Mutations at the interface of an antibody and a MarR family regulator

The starting design was an antibody Fv modelled against a MarR family transcriptional regulator from Bacillaceae. It sat on a mostly helical surface, held chiefly by its heavy chain. All structures and binding outcomes described here were computed, and none was measured.

Target sequence: MDNIKSKDILHLYNQKYRYFNKEMNQRLRKYDLYASQWAILYCLDQSGPLTQTDIWKYLNIEAPTVTRTLSRLEKNGWVERLPGEDKREKMIYLTEEAKKELPNVKITMKQFDDDMLQQLDQNERKLLYQLLSKLTSEV

Starting design: VH: QITLKESGPTLVKPTQTLTLTCTFSGFSLDANYMAVSWIRQPPGKALEWLASIDDVDDKLNNPSLKSRLTVTKDTSKNQVVLTMTNMDPVDTATYYCARTQEEDEDSYYFDIWGQGTLVTVSS VL: DIQMTQSPSSLSTSVGDRVTITCRASQDINDDLAWYQQKPGKAPKLLIYAADDLESGVASRFSGSGSGTDFTFTISSLQPEDVATYFCQQYKELPLTFGQGTKLEIK

Modelled complex:
Amino acid sequence: MDNIKSKDILHLYNQKYRYFNKEMNQRLRKYDLYASQWAILYCLDQSGPLTQTDIWKYLNIEAPTVTRTLSRLEKNGWVERLPGEDKREKMIYLTEEAKKELPNVKITMKQFDDDMLQQLDQNERKLLYQLLSKLTSEV
Amino acid sequence: QITLKESGPTLVKPTQTLTLTCTFSGFSLDANYMAVSWIRQPPGKALEWLASIDDVDDKLNNPSLKSRLTVTKDTSKNQVVLTMTNMDPVDTATYYCARTQEEDEDSYYFDIWGQGTLVTVSS
Amino acid sequence: DIQMTQSPSSLSTSVGDRVTITCRASQDINDDLAWYQQKPGKAPKLLIYAADDLESGVASRFSGSGSGTDFTFTISSLQPEDVATYFCQQYKELPLTFGQGTKLEIK
């Protein structure tokens, strides 16, 4: 591997990100879901109920984008907003219907994960994770 | 078969309010990530996006026209309505409604267009 | 606002020729770019989205490429029915903006 410029690394990352989202959307279509919606559902599945603020901070996406995505998820029966411990802000919960369907979506997304990483061995996966964690998160 | 059709007056006087209706068939505005938008094309000029409304009633307006535009929907009638106040001769254009079927939430490109309606603003 | 600049503004060429139209964005739009065909007296028709994805039912002679600020639309072999004006459109951010168009004619 020759000298790799910073721009080349970031360009490749952007290309892979787009490819992954496109593949994800194709596989999620049978559930009438999109990659951005799955990101929120996965977050709720792993972390339990969260506020809208928790969600956009965790996913590092803009608050208006999270608001619209949650509105669609709520409309389509995946989440609901209920009072939580913080009286100012409601908590986002997976619905009972979502909890029943989520295992099927997780199987599909497990296959997606395996397909995207299939050329990496366990050491390469560990290294990739470590390298991604080192990237600048704050300015 | 997916169709959209614009209807409304073809001639308005300066200062009047324009109301255009987009009537569509073959899809529901309640579908996930569905949106309908209004775009106009002045004679011999580039297309200009005006407003959009989506499946969760999120409304977007072109900032340069924001105070003049109102977009609403009636999902039961398969209609989207544009209201534009204080019309001026420079607003003479062909007005289109168009559909977006998004791949993600901010992908506003227009896969199906209506035939358009020419609106002339003159005294 | 993101300005979209097309080049050339018009083009006259022969049936069977390769046609290339460019579109430049005033700032990085990644690949959030669409290409439309508008025949005289008709509404625009979507040809390409996401810079290089061909819309369903669109002929394979149409293609797109590019990312960032510089984009190219290509007709590999011009057909008589391709006489039209072609527009690019960005959807990276609001307001949505269109190029001024490229008028394609057969000489």

Antibody residues carry H: for the heavy chain or L: for the light, and target residues have no prefix. Numbering runs sequentially along each chain and follows no antibody scheme.

The three heavy-chain loops brought acidic side chains toward a basic target helix bearing Arg68, Arg72 and Lys75. Beside it, H:Asn32 and H:Tyr33 lay against a patch around Tyr34 and Gln37. The light chain added salt bridges to Arg18 and Lys22. Each round was compared with the reference, the best design up to that point.

Round 1 tried H:p.Asp30Tyr in CDR-H1, where the aspartate's backbone had hydrogen-bonded to Lys75. If this mutation was made, the prediction ran, the antibody would bind far worse. The variant could not be placed reliably on the target. A backbone bond need not depend on the side chain, so lost negative charge or added bulk may have been responsible.

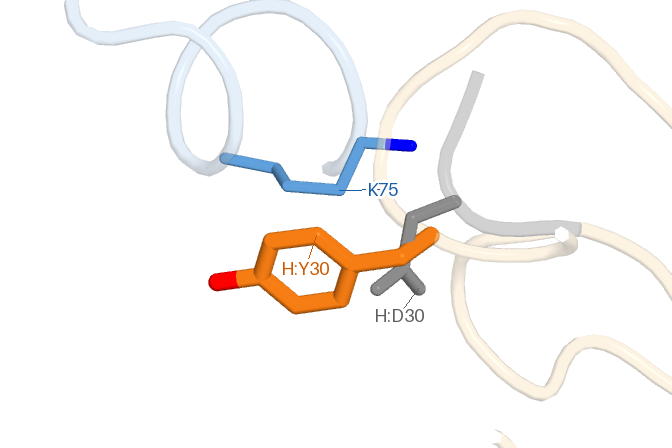
H:p.Asp30Tyr laid onto the earlier pose near Lys75, with the old side chain gray, the new one orange and the target blue. Dashes in these pictures mark polar contacts in a single prediction; the text follows the consensus of the predictions, so the two can differ.

Round 2 made H:p.Glu102Gly in CDR-H3, where the glutamate had only grazed Tyr34 and Arg72. With this mutation, predicted affinity rose, and the variant became the reference. Glycine itself merely brushed Tyr34, but H:Glu103 gained a hydrogen bond to Asn25, while H:Glu105 settled against Arg68 and bonded to the backbone of Thr69. Glycine's flexibility probably let its neighbours fit better.

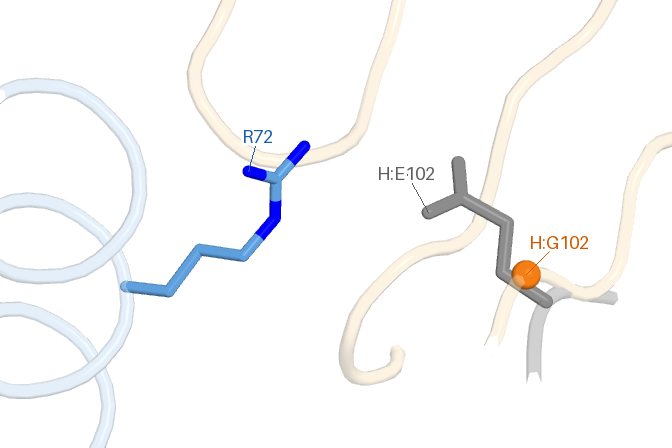
H:p.Glu102Gly beside the target's Arg72.

Round 3 combined H:p.Asp55Glu and H:p.Gln101His. The aspartate, in CDR-H2, had formed salt bridges with Arg72 and Lys75, and the glutamine, in CDR-H3, had hydrogen-bonded to Tyr34. From what the model said, the pair likely diminished binding greatly. H:Glu55 kept Arg72 but lost Lys75, H:His101 found no stable partner, and H:Asn32 lost its bond to the backbone of the target's Asp32. Either mutation could have contributed.

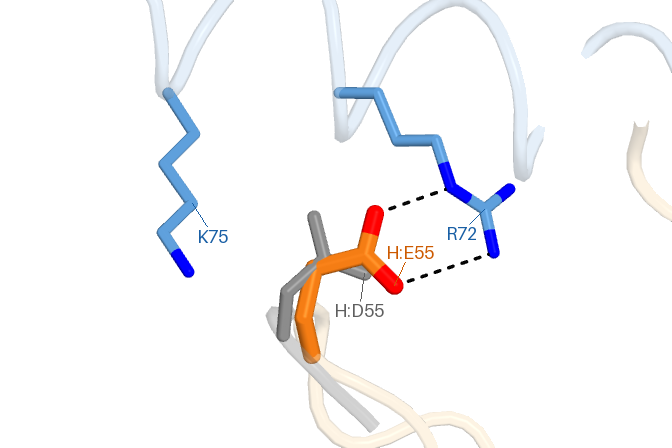
H:p.Asp55Glu with the target's Arg72 and Lys75.

Round 4 paired H:p.Tyr33Phe with H:p.Asp55Glu. The CDR-H1 tyrosine had rested against Tyr34, Gln37 and Arg72 and hydrogen-bonded to Ser36, while the aspartate had bridged Arg72 and Lys75. The variant was predicted to be far looser than the reference. No dependable pose emerged, so contacts could not explain why removing a hydroxyl and lengthening an acid cost so much.

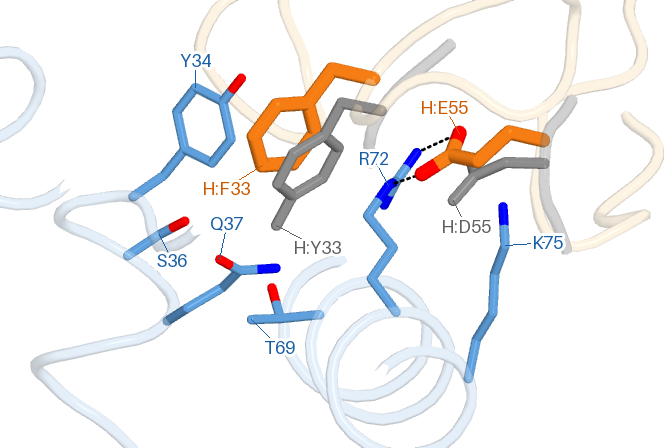
H:p.Tyr33Phe and H:p.Asp55Glu among the target's Tyr34, Ser36, Gln37, Arg72 and Lys75.

Round 5 introduced H:p.Val56Ile in CDR-H2, where valine had lain against Ser71, Arg72 and Lys75. Against the reference, the mutation won on predicted binding and was carried forward alongside H:Gly102. Isoleucine kept those contacts and also reached Arg68. Arginine and lysine have long hydrocarbon stems beneath their charged tips, and the extra carbon plausibly covered more of that surface.

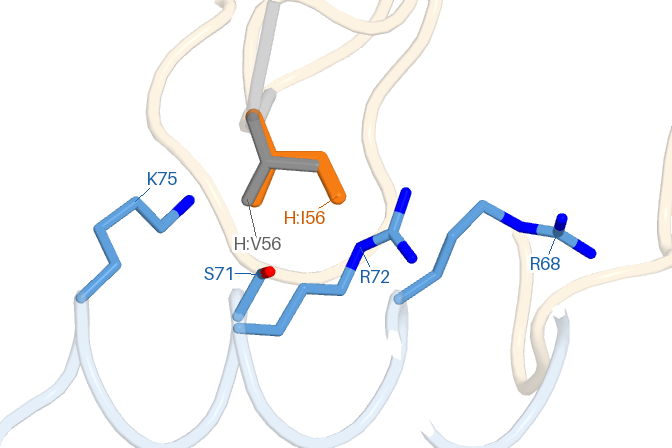
H:p.Val56Ile with the target's Arg68, Ser71, Arg72 and Lys75.

Round 6 joined H:p.Asn32Tyr to H:p.Asp55Lys. The asparagine had leaned on Tyr34 and hydrogen-bonded to Gln37, Asn76 and the backbone of Asp32; the aspartate had paired with Arg72 and Lys75. If both mutations were made, the antibody was expected to bind far worse. The model found no convincing placement. Lysine probably repelled the basic helix, and tyrosine may have crowded a small polar site, but their effects were not separated.

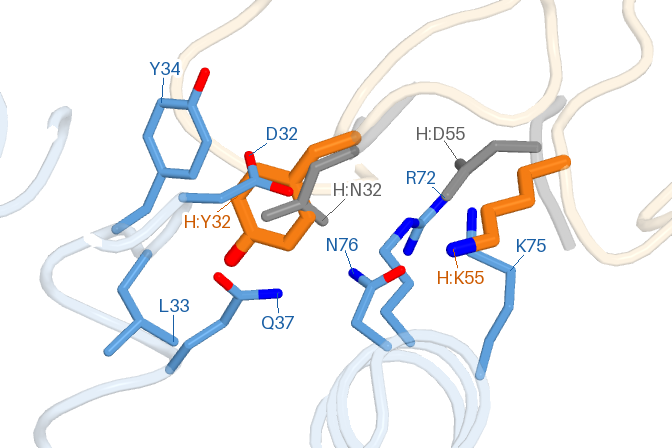
H:p.Asn32Tyr and H:p.Asp55Lys laid onto the earlier pose near the target's Asp32, Tyr34, Gln37, Arg72, Lys75 and Asn76.

Round 7 tested H:p.Asp104Asn in CDR-H3, at a residue in only faint contact with Ser36. With this mutation, computed affinity stayed about where it was, and the reference stood. The asparagine was just as peripheral, which suggested that the charge here mattered little in this design.

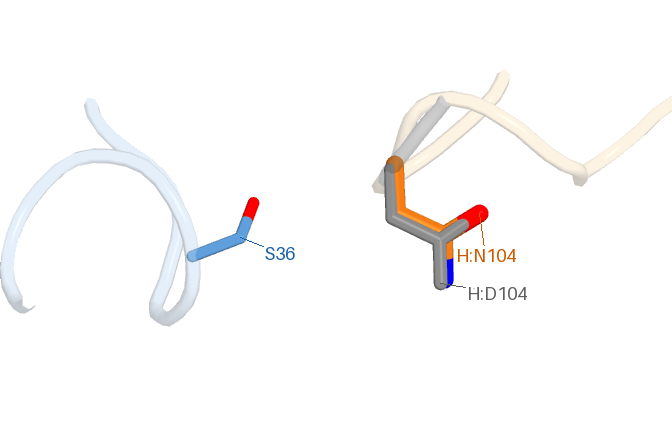
H:p.Asp104Asn near the target's Ser36.

Round 8 made H:p.Asp55Glu alone, lengthening the acid that bridged Arg72 and Lys75. According to the model, this likely had little effect on binding, and it was not kept. The glutamate lost the Lys75 salt bridge, and H:Glu105 lost one to Arg68, but H:Asp30 now paired with Lys75, perhaps compensating. This cast suspicion on the partner mutations in rounds 3 and 4, although those variants had lacked H:Ile56.

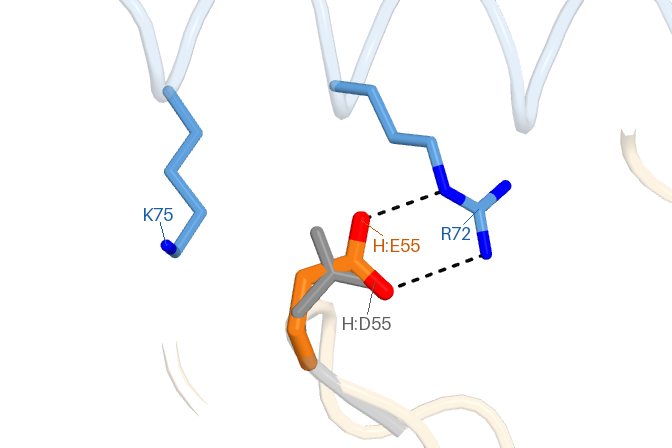
H:p.Asp55Glu beside the target's Arg72 and Lys75.

Round 9 tried H:p.Ile56Glu, replacing the side chain that lay across Arg68, Ser71, Arg72 and Lys75. The prediction was a much looser binder than the reference, with no trustworthy pose. An acid might have seemed suited to such basic neighbours, but valine and isoleucine both fared better, so this position probably needed nonpolar contact with their stems.

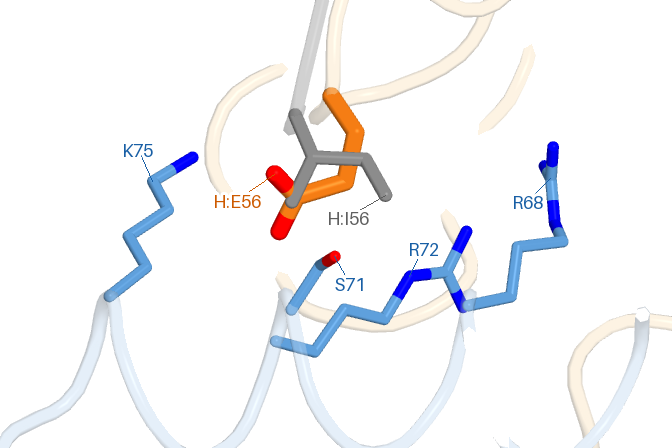
H:p.Ile56Glu with the target's Arg68, Ser71, Arg72 and Lys75.

Round 10 combined H:p.Asn32His and H:p.Glu105Asp. The asparagine had bonded to Asp32, Gln37 and Asn76, and the CDR-H3 glutamate had touched Thr65, hydrogen-bonded to Thr69 and paired with Arg68 and Arg72. Against the reference, the pair lost heavily on predicted binding. Histidine kept Gln37 and Asn76 but missed the Asp32 backbone, while the shorter acid kept both arginines and lost both threonines. H:Asp55 also lost its Lys75 bridge. New salt bridges elsewhere did not rescue the variant, which suggested that fit mattered beyond charge, though neither mutation could be blamed alone.

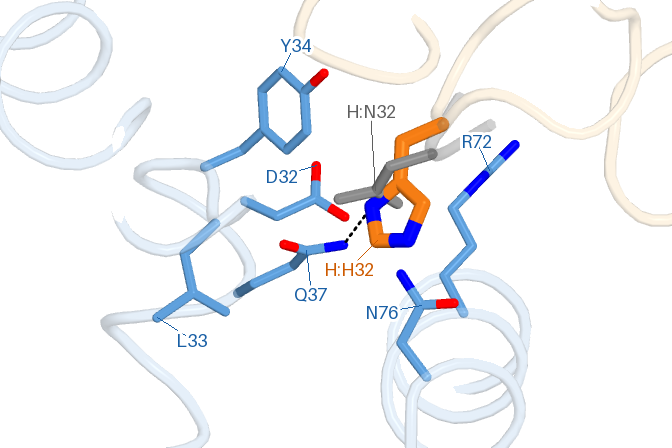
H:p.Asn32His among the target's Asp32, Tyr34, Gln37 and Asn76.

Round 11 made H:p.Asp54Tyr in CDR-H2, where the aspartate had formed a salt bridge with Arg72. If this mutation was made, the model indicated, the antibody would bind worse. Tyrosine scarcely reached Arg72, and Lys75 lost its bridge to H:Asp55 and its contact with H:Ile56, engaging H:Asp30 instead. The neutral ring apparently both removed a charge pair and disturbed its neighbours.

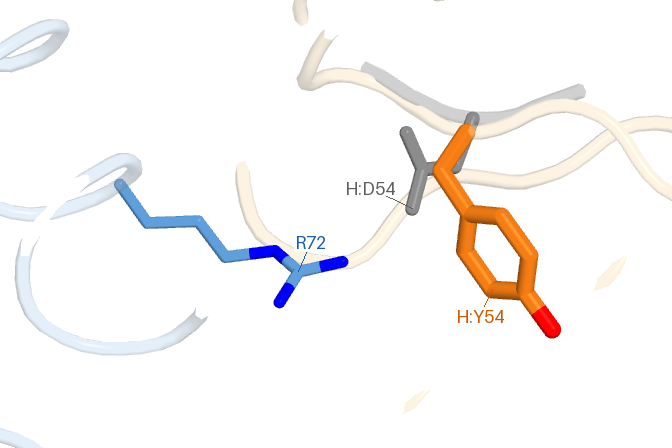
H:p.Asp54Tyr beside the target's Arg72.

Round 12 introduced H:p.Glu103Thr in CDR-H3, where glutamate had hydrogen-bonded to Asn25 and rested on Tyr34. With threonine, predicted affinity held roughly level, and the reference was unchanged. Threonine kept only the Tyr34 contact. H:Tyr33 and H:Gln101 lost their hydrogen bonds, but H:Asp104 engaged Tyr34 and Ser36, so gains and losses may have cancelled.

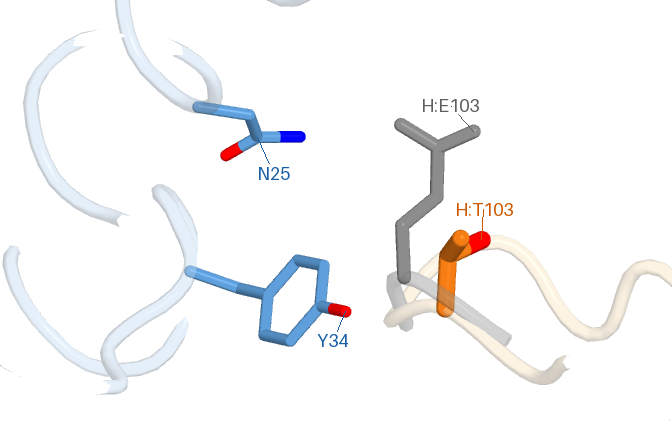
H:p.Glu103Thr with the target's Asn25 and Tyr34.

Round 13 tested H:p.Tyr33Met, replacing the ring that met Tyr34, Ser36, Gln37 and Arg72. By the model's account, this likely left binding about the same, and it was not adopted. Methionine still lay against Tyr34 and Arg72, and H:Glu105 took over hydrogen bonding to Ser36. Neither the ring nor its hydroxyl seemed essential.

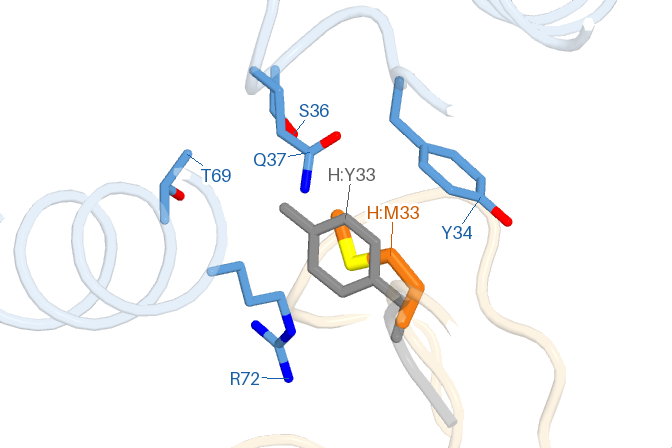
H:p.Tyr33Met among the target's Tyr34, Ser36, Gln37, Thr69 and Arg72.

Round 14 paired H:p.Tyr33Gly with L:p.Asp31Asn. The tyrosine had contacted Tyr34, Ser36, Gln37 and Arg72, and the CDR-L1 aspartate had formed a salt bridge with Arg18. The variant was predicted to be tighter than the reference and replaced it. Glycine hardly met the target, and L:Asn31 rested against Arg18 without the charge pair. H:Asn32 gained a backbone hydrogen bond to Tyr34 and H:Asp104 bonded to Asn21 and Asn25, while H:Gln101 and H:Glu103 let go of Tyr34. Removing the ring may have given CDR-H3 room to resettle, but neither mutation was tested alone.

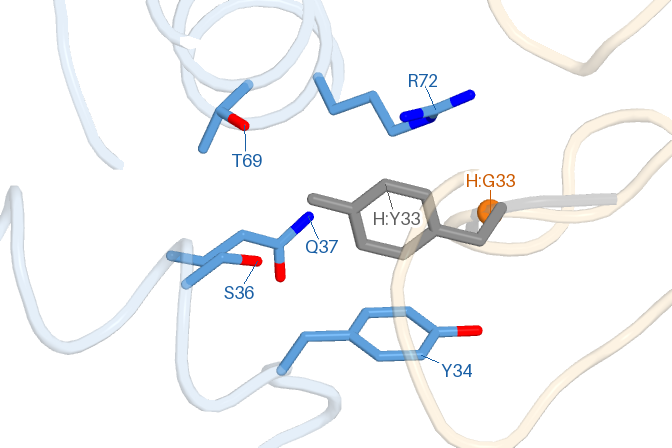
H:p.Tyr33Gly among the target's Tyr34, Ser36, Gln37, Thr69 and Arg72.

The best design overall was that of round 14, carrying H:p.Tyr33Gly, H:p.Val56Ile, H:p.Glu102Gly and L:p.Asp31Asn. It was predicted to bind far better than the start, and its interface was modelled with confidence.

Final design: VH: QITLKESGPTLVKPTQTLTLTCTFSGFSLDANGMAVSWIRQPPGKALEWLASIDDIDDKLNNPSLKSRLTVTKDTSKNQVVLTMTNMDPVDTATYYCARTQGEDEDSYYFDIWGQGTLVTVSS VL: DIQMTQSPSSLSTSVGDRVTITCRASQDINNDLAWYQQKPGKAPKLLIYAADDLESGVASRFSGSGSGTDFTFTISSLQPEDVATYFCQQYKELPLTFGQGTKLEIK

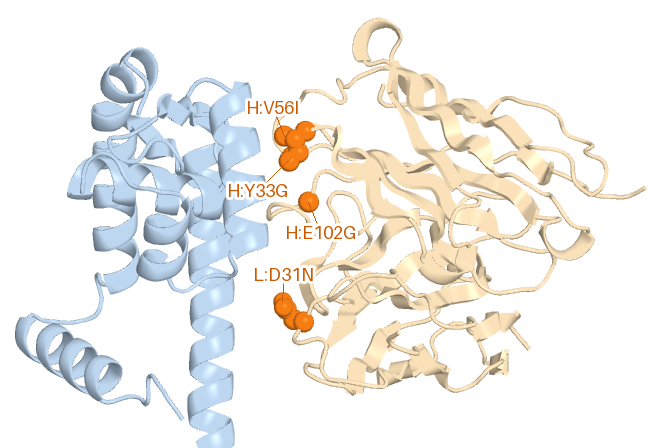
The whole final complex, with the target pale blue, the antibody pale orange and side chains that differ from the start as orange spheres.

The predictions favored a binder that met the target's basic helix with acids at H:Asp54, H:Asp55, H:Asp58, H:Glu105 and H:Asp106, and with a branched nonpolar side chain, H:Ile56, against the arginine and lysine stems. They favored keeping H:Asp30 near Lys75 and, on the weaker evidence of paired mutations, the compact amide of H:Asn32 and the full reach of H:Glu105. Glycine suited H:102, and also H:33 when accompanied by L:Asn31, while H:103 and H:104 tolerated the neutral polar replacements tried. The changes to avoid were tyrosine at H:30 or H:54, an acid at H:56 and, probably, a positive charge at H:55 or a ring at H:32.